The target is a DUF2867 domain-containing protein from Burkholderiales.

Target sequence: MASKPAHGHPLDDWLPQHQFSETHSTLVAATPASCLAAAAALNPDDDRLIGTALALREAPGRLAEALGLRGALRQRRRFGLQDFLLLENDGVHRLVYGLVGQFWRADYGLRVMNTPEQFRAFDEAGVARLALSFHTEPEVGGQRTRLITTTRLFGPDAQTLARLRPYWWLIRPVSGLIRQRLLGTVRRSAEATAAG

Starting minibinder: SLALFALVAVTLRFVMLVAEEIRDVEAEEEEDRRRGRDDEERRREYEEYKEYLEMILPEAIRLFIFFVIALIEWLRSQ

Backbone model:
């Protein structure tokens, strides 16, 4: 039997079953704790590019509503990081967020989650689970930290998967851009703190 | 039709922000080189990010043009 790494992938603990996954990483000239502190301090809701991309994501629904083709959009506050549940933050190695919903829908179909146990126990048919992590690995040479972000998506049944699969491939380039942009923001923030 | 004007404006803003980010990444890459922090791994990370941006930019421009045409056709029908 293979031994488990000292710090296994955090999403193996929170969302081990998944059909879709995407991972990005960057090397940061800072300590693991500084990297995670910068990641935890992210404020993507104020990011101009991310906010504009989300507004564009809503564009088909707004156009259809303007043409009278669908019911009124029930506009609540724009989708953002506040909709994610914080699942874990150890301050040094692992930062994990969770989200539950029907992400292909115009209104996202989000379910309210208030505790990490509610996320872990969630088992409603037709509703997907998403987990997003940041974690650190030591870099060979010891002067940098590899900061890794991973997203996993899990559909609990065939009908949910049939909707998630085309959605995943449609959003993948923009999701990749957003994740890379967030990693760059964390790197710059952590390196600025280390230099000062 | 305020929706069409808003869609044109939001799409244009997205095009501009993506184009701006390409320039910002190139400037950051040059700054790292000047400060001696440029290595093969960091160069690869910059290129991967630029690939996403360059993949998305033409599609954003096409979407912008689509909404501009839709707005023009709507205005002509008034």
């Amino acid at each position: 039997m293979a031994s488990k790494p000292a710090h296994g992938h955090p999403l193996d603990d929170w969302l081990p079953q998944h059909q879709f996954s995407e991972t990005h990483s960057t090397l940061v000239a800072a300590t693991p704790a500084s990297c995670l502190a910068a990641a935890a301090a992210l404020n993507p809701d104020d990011d101009r590019l991310i906010g504009t991309a989300l507004a564009l994501r809503e564009a088909p629904g707004r156009l259809a509503e303007a043409l009278g083709l669908r019911g009124a959009l029930r506009q609540r506050r724009r989708f953002g990081l506040q909709d994610f549940l914080l699942l874990e933050n150890d301050g040094v190695h692992r930062l994990v967020y969770g989200l539950v919903g029907q992400f292909w829908r115009a209104d996202y179909g989000l379910r309210v989650m208030n505790t990490p146990e509610q996320f872990r126990a969630f088992d409603e048919a037709g509703v997907a689970r998403l987990a997003l992590s940041f974690h650190t690995e030591p870099e060979v040479g010891g002067q940098r930290t590899r900061l890794i972000t991973t997203t996993r998506l899990f559909g609990p049944d065939a009908q949910t998967l049939a909707r998630l699969r085309p959605y995943w491939w449609l959003i993948r380039p923009v999701s990749g851009l957003i994740r890379q942009r967030l990693l760059g923001t964390v790197r710059r923030s952590a390196e600025a703190t280390a230099a000062g | 039709s305020l929706a069409l004007f808003a869609l044109v404006a939001v799409t244009l803003r997205f095009v501009m922000l993506v184009a701006e980010e390409i320039r910002d990444v190139e400037a950051e890459e040059e700054e790292d080189r000047r400060r001696g922090r440029d290595d093969e791994e960091r160069r690869r990370e910059y290129e991967e990010y630029k690939e996403y941006l360059e993949m998305i930019l033409p599609e954003a421009i096409r979407l912008f043009i689509f909404f501009v045409i839709a707005l023009i056709e709507w205005l002509r029908s008034q």

All structures and effects on binding described here are computed predictions, not laboratory measurements.

## Step 1: L17V and M55R

Binder L17, in helix 1, rests against the target's R48 and L49, while M55, in helix 2, lies on target P173. Given L17V and M55R, the variant is expected to fall far short of the starting sequence in binding. V17 keeps the same partners, but R55 finds no lasting contact, and binder F14 loses target L49. Thinner hydrophobic packing at either site could be responsible.

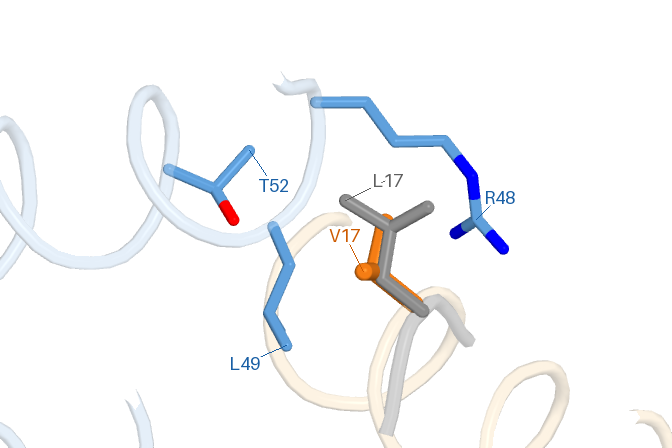
L17V beside target R48, L49 and T52, with the old side chain gray, the new one orange and target residues blue. The close-ups each come from a single predicted structure, whose polar contacts are dashed; the text counts only contacts that most of the models share.

## Step 2: F14Y, E45D and E48D

Binder F14 sits among the target's L49, T52, A53 and L56. In helix 2, E45 hydrogen-bonds to target T26 and the L27 backbone, and E48 grazes target Q180. F14Y, E45D and E48D leave the predicted hold on the target far looser than the parent's. No reliable binding mode emerges. A hydroxyl in F14's largely nonpolar pocket is a plausible cost, though the mutations cannot be separated.

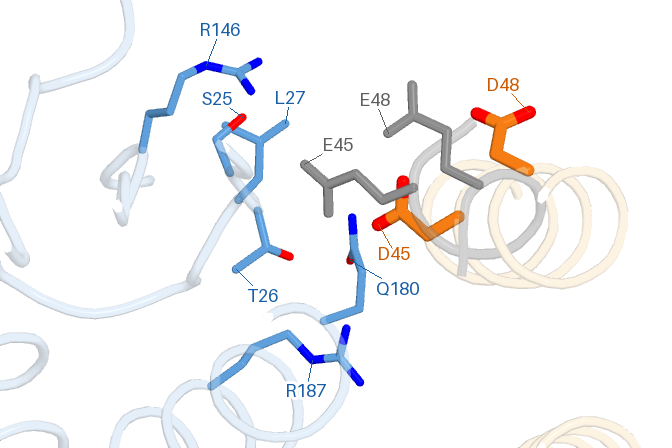
E45D and E48D near target T26, L27, R146 and Q180.

## Step 3: L4F, L7D and E21Q

In helix 1, L4 brushes the target's L63, L7 packs against its A59 and L63, and E21 pairs with its R181. Predicted affinity following L4F, L7D and E21Q turns out essentially unchanged, so the parent sequence stays. F4 reaches target L63, A66 and L67, D7 forms a salt bridge with R62, and Q21 hydrogen-bonds to R181. These gains may offset the lost leucine packing and glutamate charge.

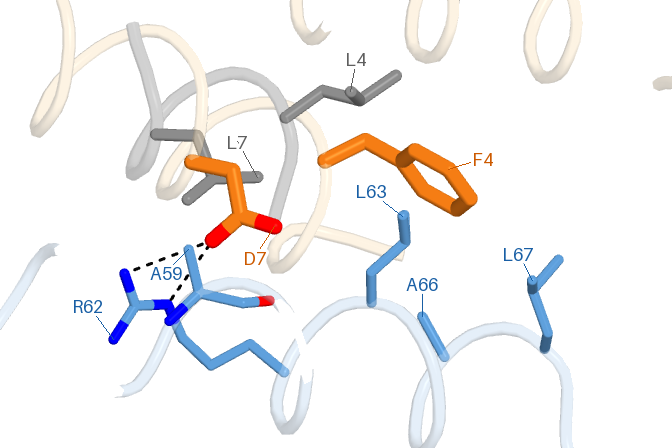
L7D and L4F with target A59, R62, L63, A66 and L67.

## Step 4: A3G and Y49E

Binder A3 only skims target R62 and A66, whereas Y49, in helix 2, lies across target L177, Q180 and R181. With A3G and Y49E, modelled binding is down sharply against the parent. The binder cannot be placed with confidence. Glutamate probably cannot replace the ring's broad packing surface, even beside an arginine, and glycine may also loosen the start of helix 1.

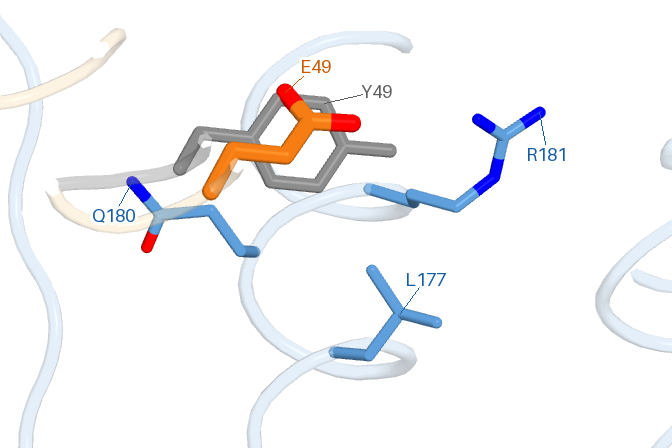
Y49E with target L177, Q180 and R181.

## Step 5: E20Q and D39Y

E20, in helix 1, has a glancing contact with target R48, and D39, in the binder's loop, forms a salt bridge with target R144. Given E20Q and D39Y, the variant is expected to bind less well than the parent. Neither new side chain settles on the target. Both remove a negative charge near an arginine, which likely explains the decline.

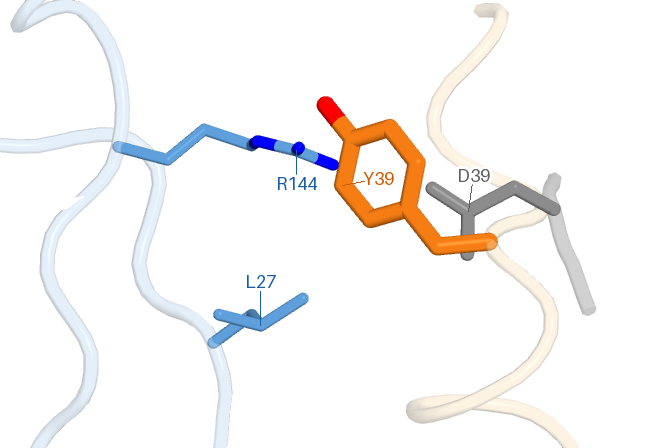
D39Y near target L27 and R144.

## Step 6: L17A, A19R and E48R

Binder L17 covers target R48 and L49, A19 has no regular partner, and binder E48 just reaches target Q180. L17A, A19R and E48R leave the computed grip much weaker than the parent's. There is no dependable model of the complex. Alanine presumably strips away packing, while the added positive charge may suit this arginine-rich surface poorly.

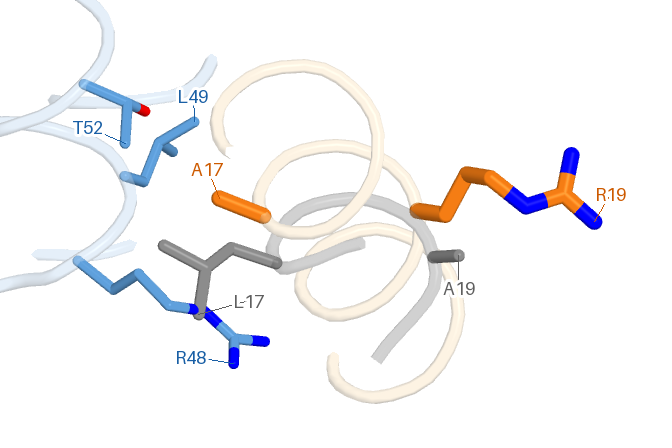
L17A and A19R with target R48, L49 and T52.

## Step 7: E21D, E45D and I56V

Binder E21 pairs with target R181, E45 hydrogen-bonds to target T26 and the L27 backbone, and I56, in helix 2, packs against target P173, V174 and L177. Predicted affinity following E21D, E45D and I56V turns out higher, and this variant becomes the parent sequence.

D21 keeps the salt bridge, D45 keeps T26 but lets go of L27, and V56 retains the isoleucine's partners. Binder Y49 gains a hydrogen bond to target R181. Each mutation removes one carbon while preserving the chemistry, so the helices may seat more comfortably. E45D alone now seems an unlikely cause of the loss in step 2.

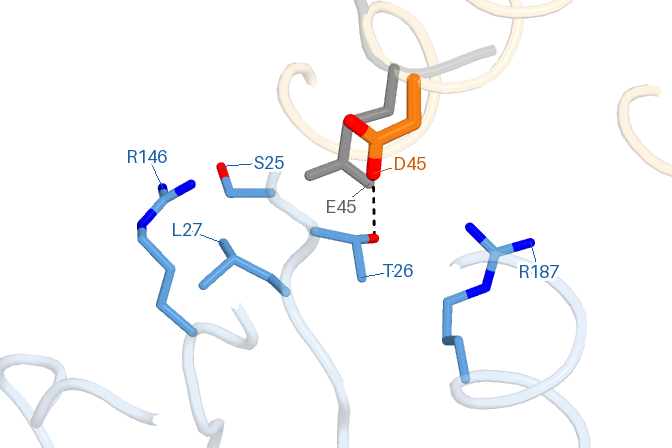
E45D with target S25, T26, L27, R146 and R187.

## Step 8: Y46F, Y52Q and L53A

Along helix 2, Y46 grazes the target's R187, Y52 spreads over its H24, P173, G176, L177 and Q180, and L53 contacts its L177. With Y46F, Y52Q and L53A, modelled binding is up against the parent, and all three are carried forward.

F46 packs against target R187. Q52 gives up H24 but hydrogen-bonds to the P173 backbone, and binder A53 hardly reaches L177. In helix 1, F14 now meets target V174, V18 meets L177, and L17 regains L49. Less bulk on helix 2 may let helix 1 close in, outweighing some polar contacts lost elsewhere.

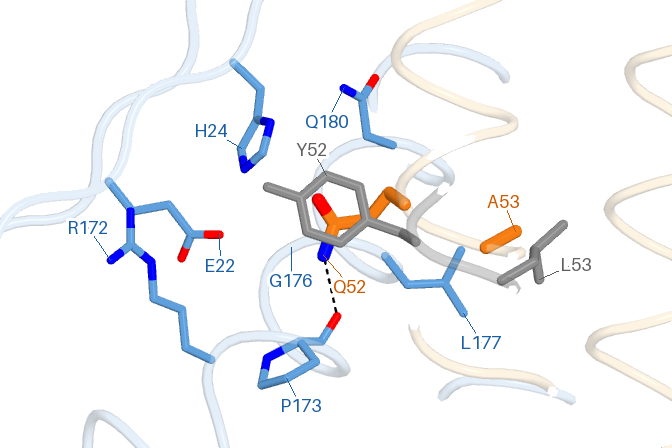
Y52Q and L53A with target H24, P173, G176, L177 and Q180.

## Step 9: D39S, F46H and V56I

Binder D39 pairs with target R144, F46 leans on target R187, and V56 sits against target P173, V174 and L177. Given D39S, F46H and V56I, the variant is expected to fall short of the parent in binding. S39 and H46 make only faint contact, and I56 adds no partners. As in step 5, losing the loop's salt bridge is a likely contributor, here alongside poorer packing on R187.

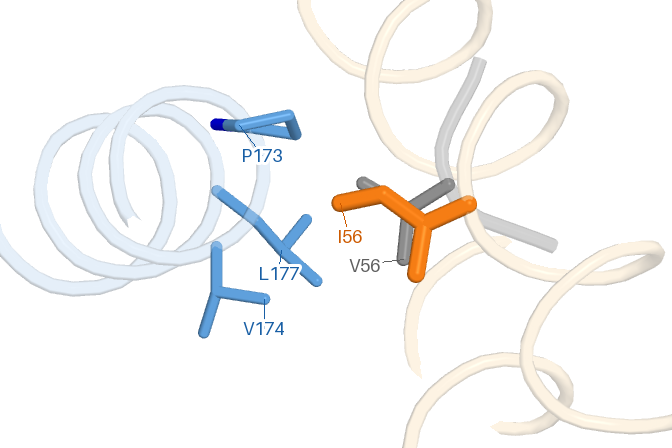
V56I with target P173, V174 and L177.

## Step 10: Q52Y and V56I

Binder Q52 hydrogen-bonds to the backbone of target P173, and V56 packs on that same proline, V174 and L177. Q52Y and V56I, both returns to starting residues, leave the predicted hold far looser than the parent's. Y52 recovers target H24 but loses the hydrogen bond. Binder F14 parts from target L49 and V174, and V18 from L177, supporting the idea that bulk here holds helix 1 away.

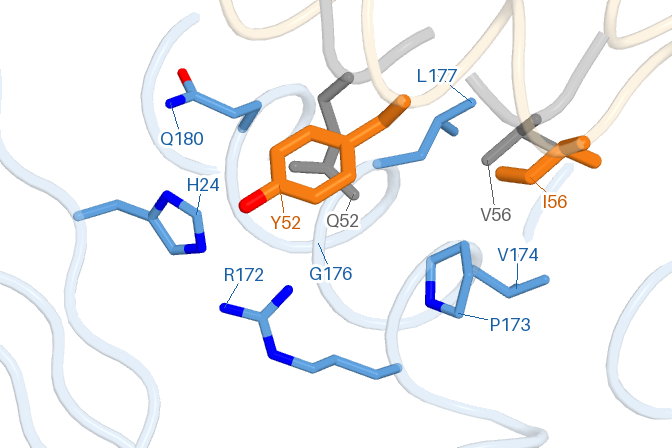
Q52Y and V56I with target H24, P173, V174, L177 and Q180.

## Step 11: V10L and R37L

V10, in helix 1, touches only target L56, and R37, in the loop, brushes target E191. Predicted affinity following V10L and R37L turns out higher, making this the new parent sequence. L10 spans target T52, A55 and L56, and neighbouring binder T11 also picks up L56. L37 merely skims target R144. Fuller hydrophobic coverage by L10 is the more visible explanation, though removing a positive charge may help too.

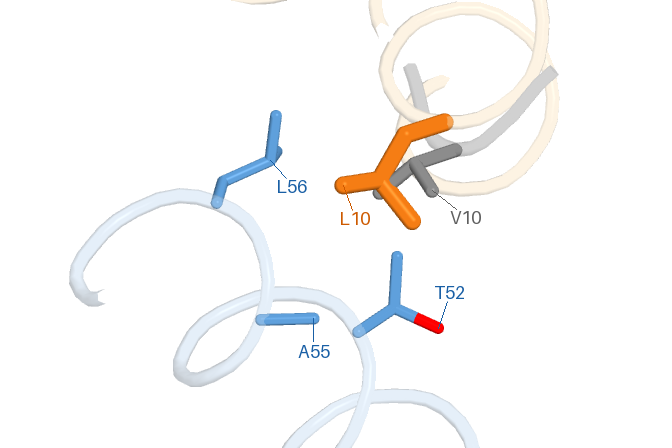
V10L with target T52, A55 and L56.

## Step 12: E41F, R42Y and D45W

Early in helix 2, E41 pairs with target R144 and R42 with target E191, although each also lies near a like charge. D45 contacts target T26, the L27 backbone and R146. With E41F, R42Y and D45W, modelled binding is down steeply against the parent.

The rings do find partners: F41 and Y42 pack on target L27 and nearby arginines, and W45 lies on T26 and G184 and hydrogen-bonds to Q180. But the original side chains' salt bridges vanish, as does binder E28's with target R187. Aromatic packing appears a poor substitute for charge pairing here.

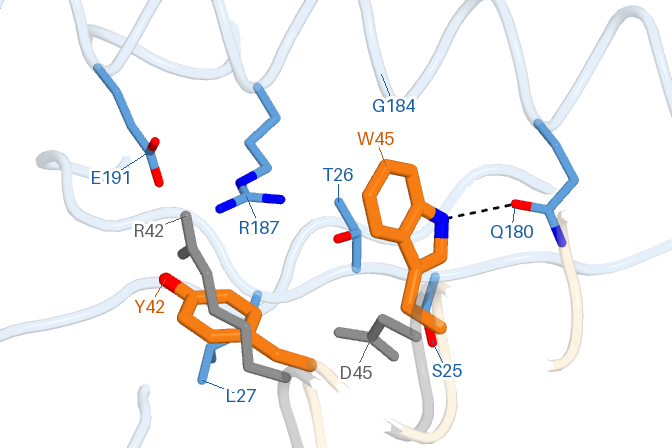
D45W and R42Y with target T26, L27, Q180, G184, R187 and E191.

## Step 13: R13I, L17Y and D45K

Binder R13 hydrogen-bonds to target T52 despite the nearby R48, L17 packs on target R48 and L49, and D45 pairs with target R146. Given R13I, L17Y and D45K, the variant is expected to bind far more weakly than the parent. Its placement on the target is uncertain. Lysine would face the positive R146, isoleucine cannot make the hydrogen bond, and tyrosine may fit the leucine's site badly.

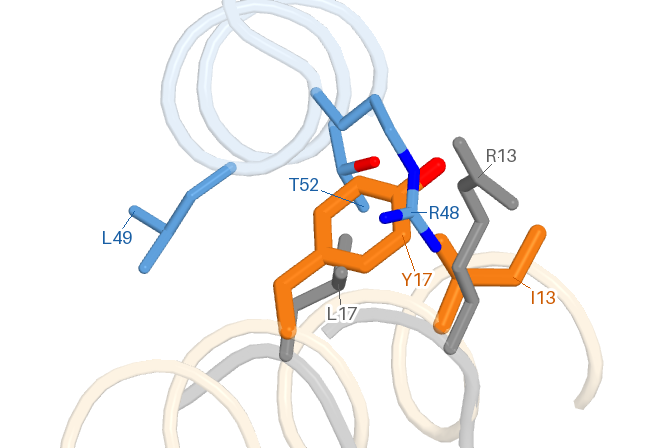
L17Y and R13I near target R48, L49 and T52, with the variant laid onto the parent's pose.

## Step 14: E28Y, D45F and Q52H

E28, in helix 1, forms salt bridges with target R187 and R188. Binder D45 pairs with target R146, and Q52 bonds to the target's P173 backbone. E28Y, D45F and Q52H leave the computed hold much looser than the parent's. Y28 lies on target R188, F45 on T26, Q180, L183 and G184, and H52 on P173, G176 and L177. None preserves its predecessor's polar bonds, the probable cost.

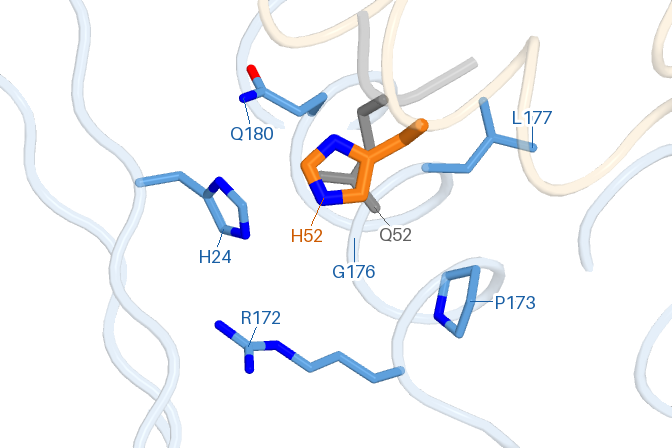
Q52H with target P173, G176, L177 and Q180.

## Step 15: F46R, Q52Y and V56I

Binder F46 packs against target R187, while Q52 and V56 flank target P173 and L177. Predicted affinity following F46R, Q52Y and V56I turns out far lower than the parent's. R46 finds no stable partner, perhaps repelled by R187. Binder F14 and V18 again lose target V174 and L177, echoing step 10, so the larger pair at positions 52 and 56 may account for much of the drop.

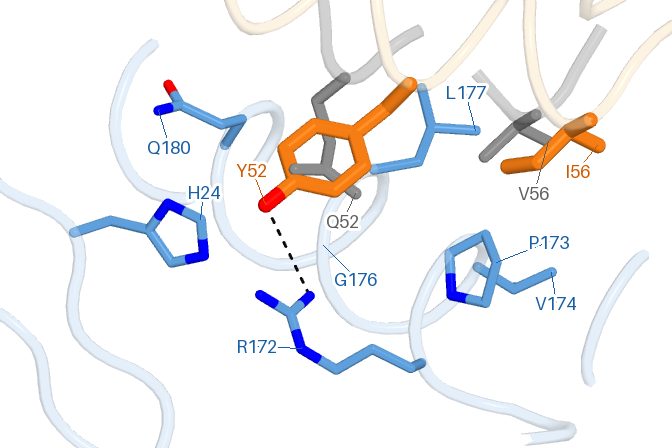
Q52Y and V56I with target H24, P173, V174, G176 and L177.

## What the predictions favor

The best design comes from step 11 and carries V10L, E21D, R37L, E45D, Y46F, Y52Q, L53A and I56V. Its interface is modelled confidently, and it is predicted to bind far better than the starting sequence.

Final sequence: SLALFALVALTLRFVMLVAEDIRDVEAEEEEDRRRGLDDEERRRDFEEYKEQAEMVLPEAIRLFIFFVIALIEWLRSQ

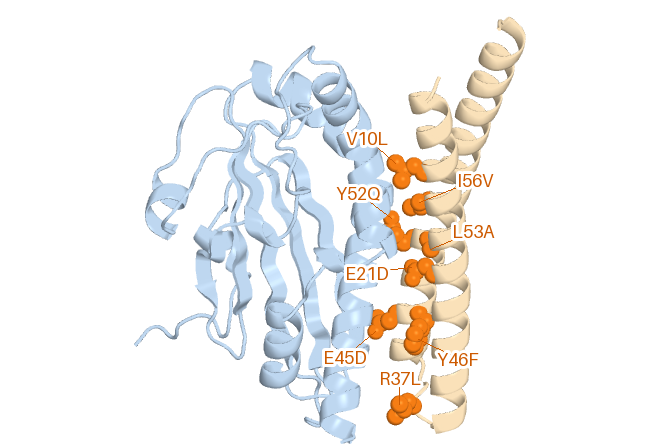
The final complex, with the target pale blue, the binder pale orange and side chains that differ from the start as orange spheres.

Since the mutations came in groups, single-position preferences are inferences. The predictions favor a hydrophobic face on helix 1, with L10, F14 and L17 covering the target from L49 to L56 and V18 reaching its L177. On helix 2 they favor Y49 across target L177, Q180 and R181, and F46 against R187. Near target P173, the combination of Q52, A53 and V56 fares better than bulkier residues.

Around this core, the target's arginines are best met by acids: D21 for R181, E28 for R187 and R188, D39 and E41 for R144, and D45 for R146. Binder R42 complements target E191. The changes to avoid are replacing these charges with rings, placing positive residues opposite the arginines, trimming L17, making the F14 or Y49 sites more polar, and enlarging positions 52 and 56 together.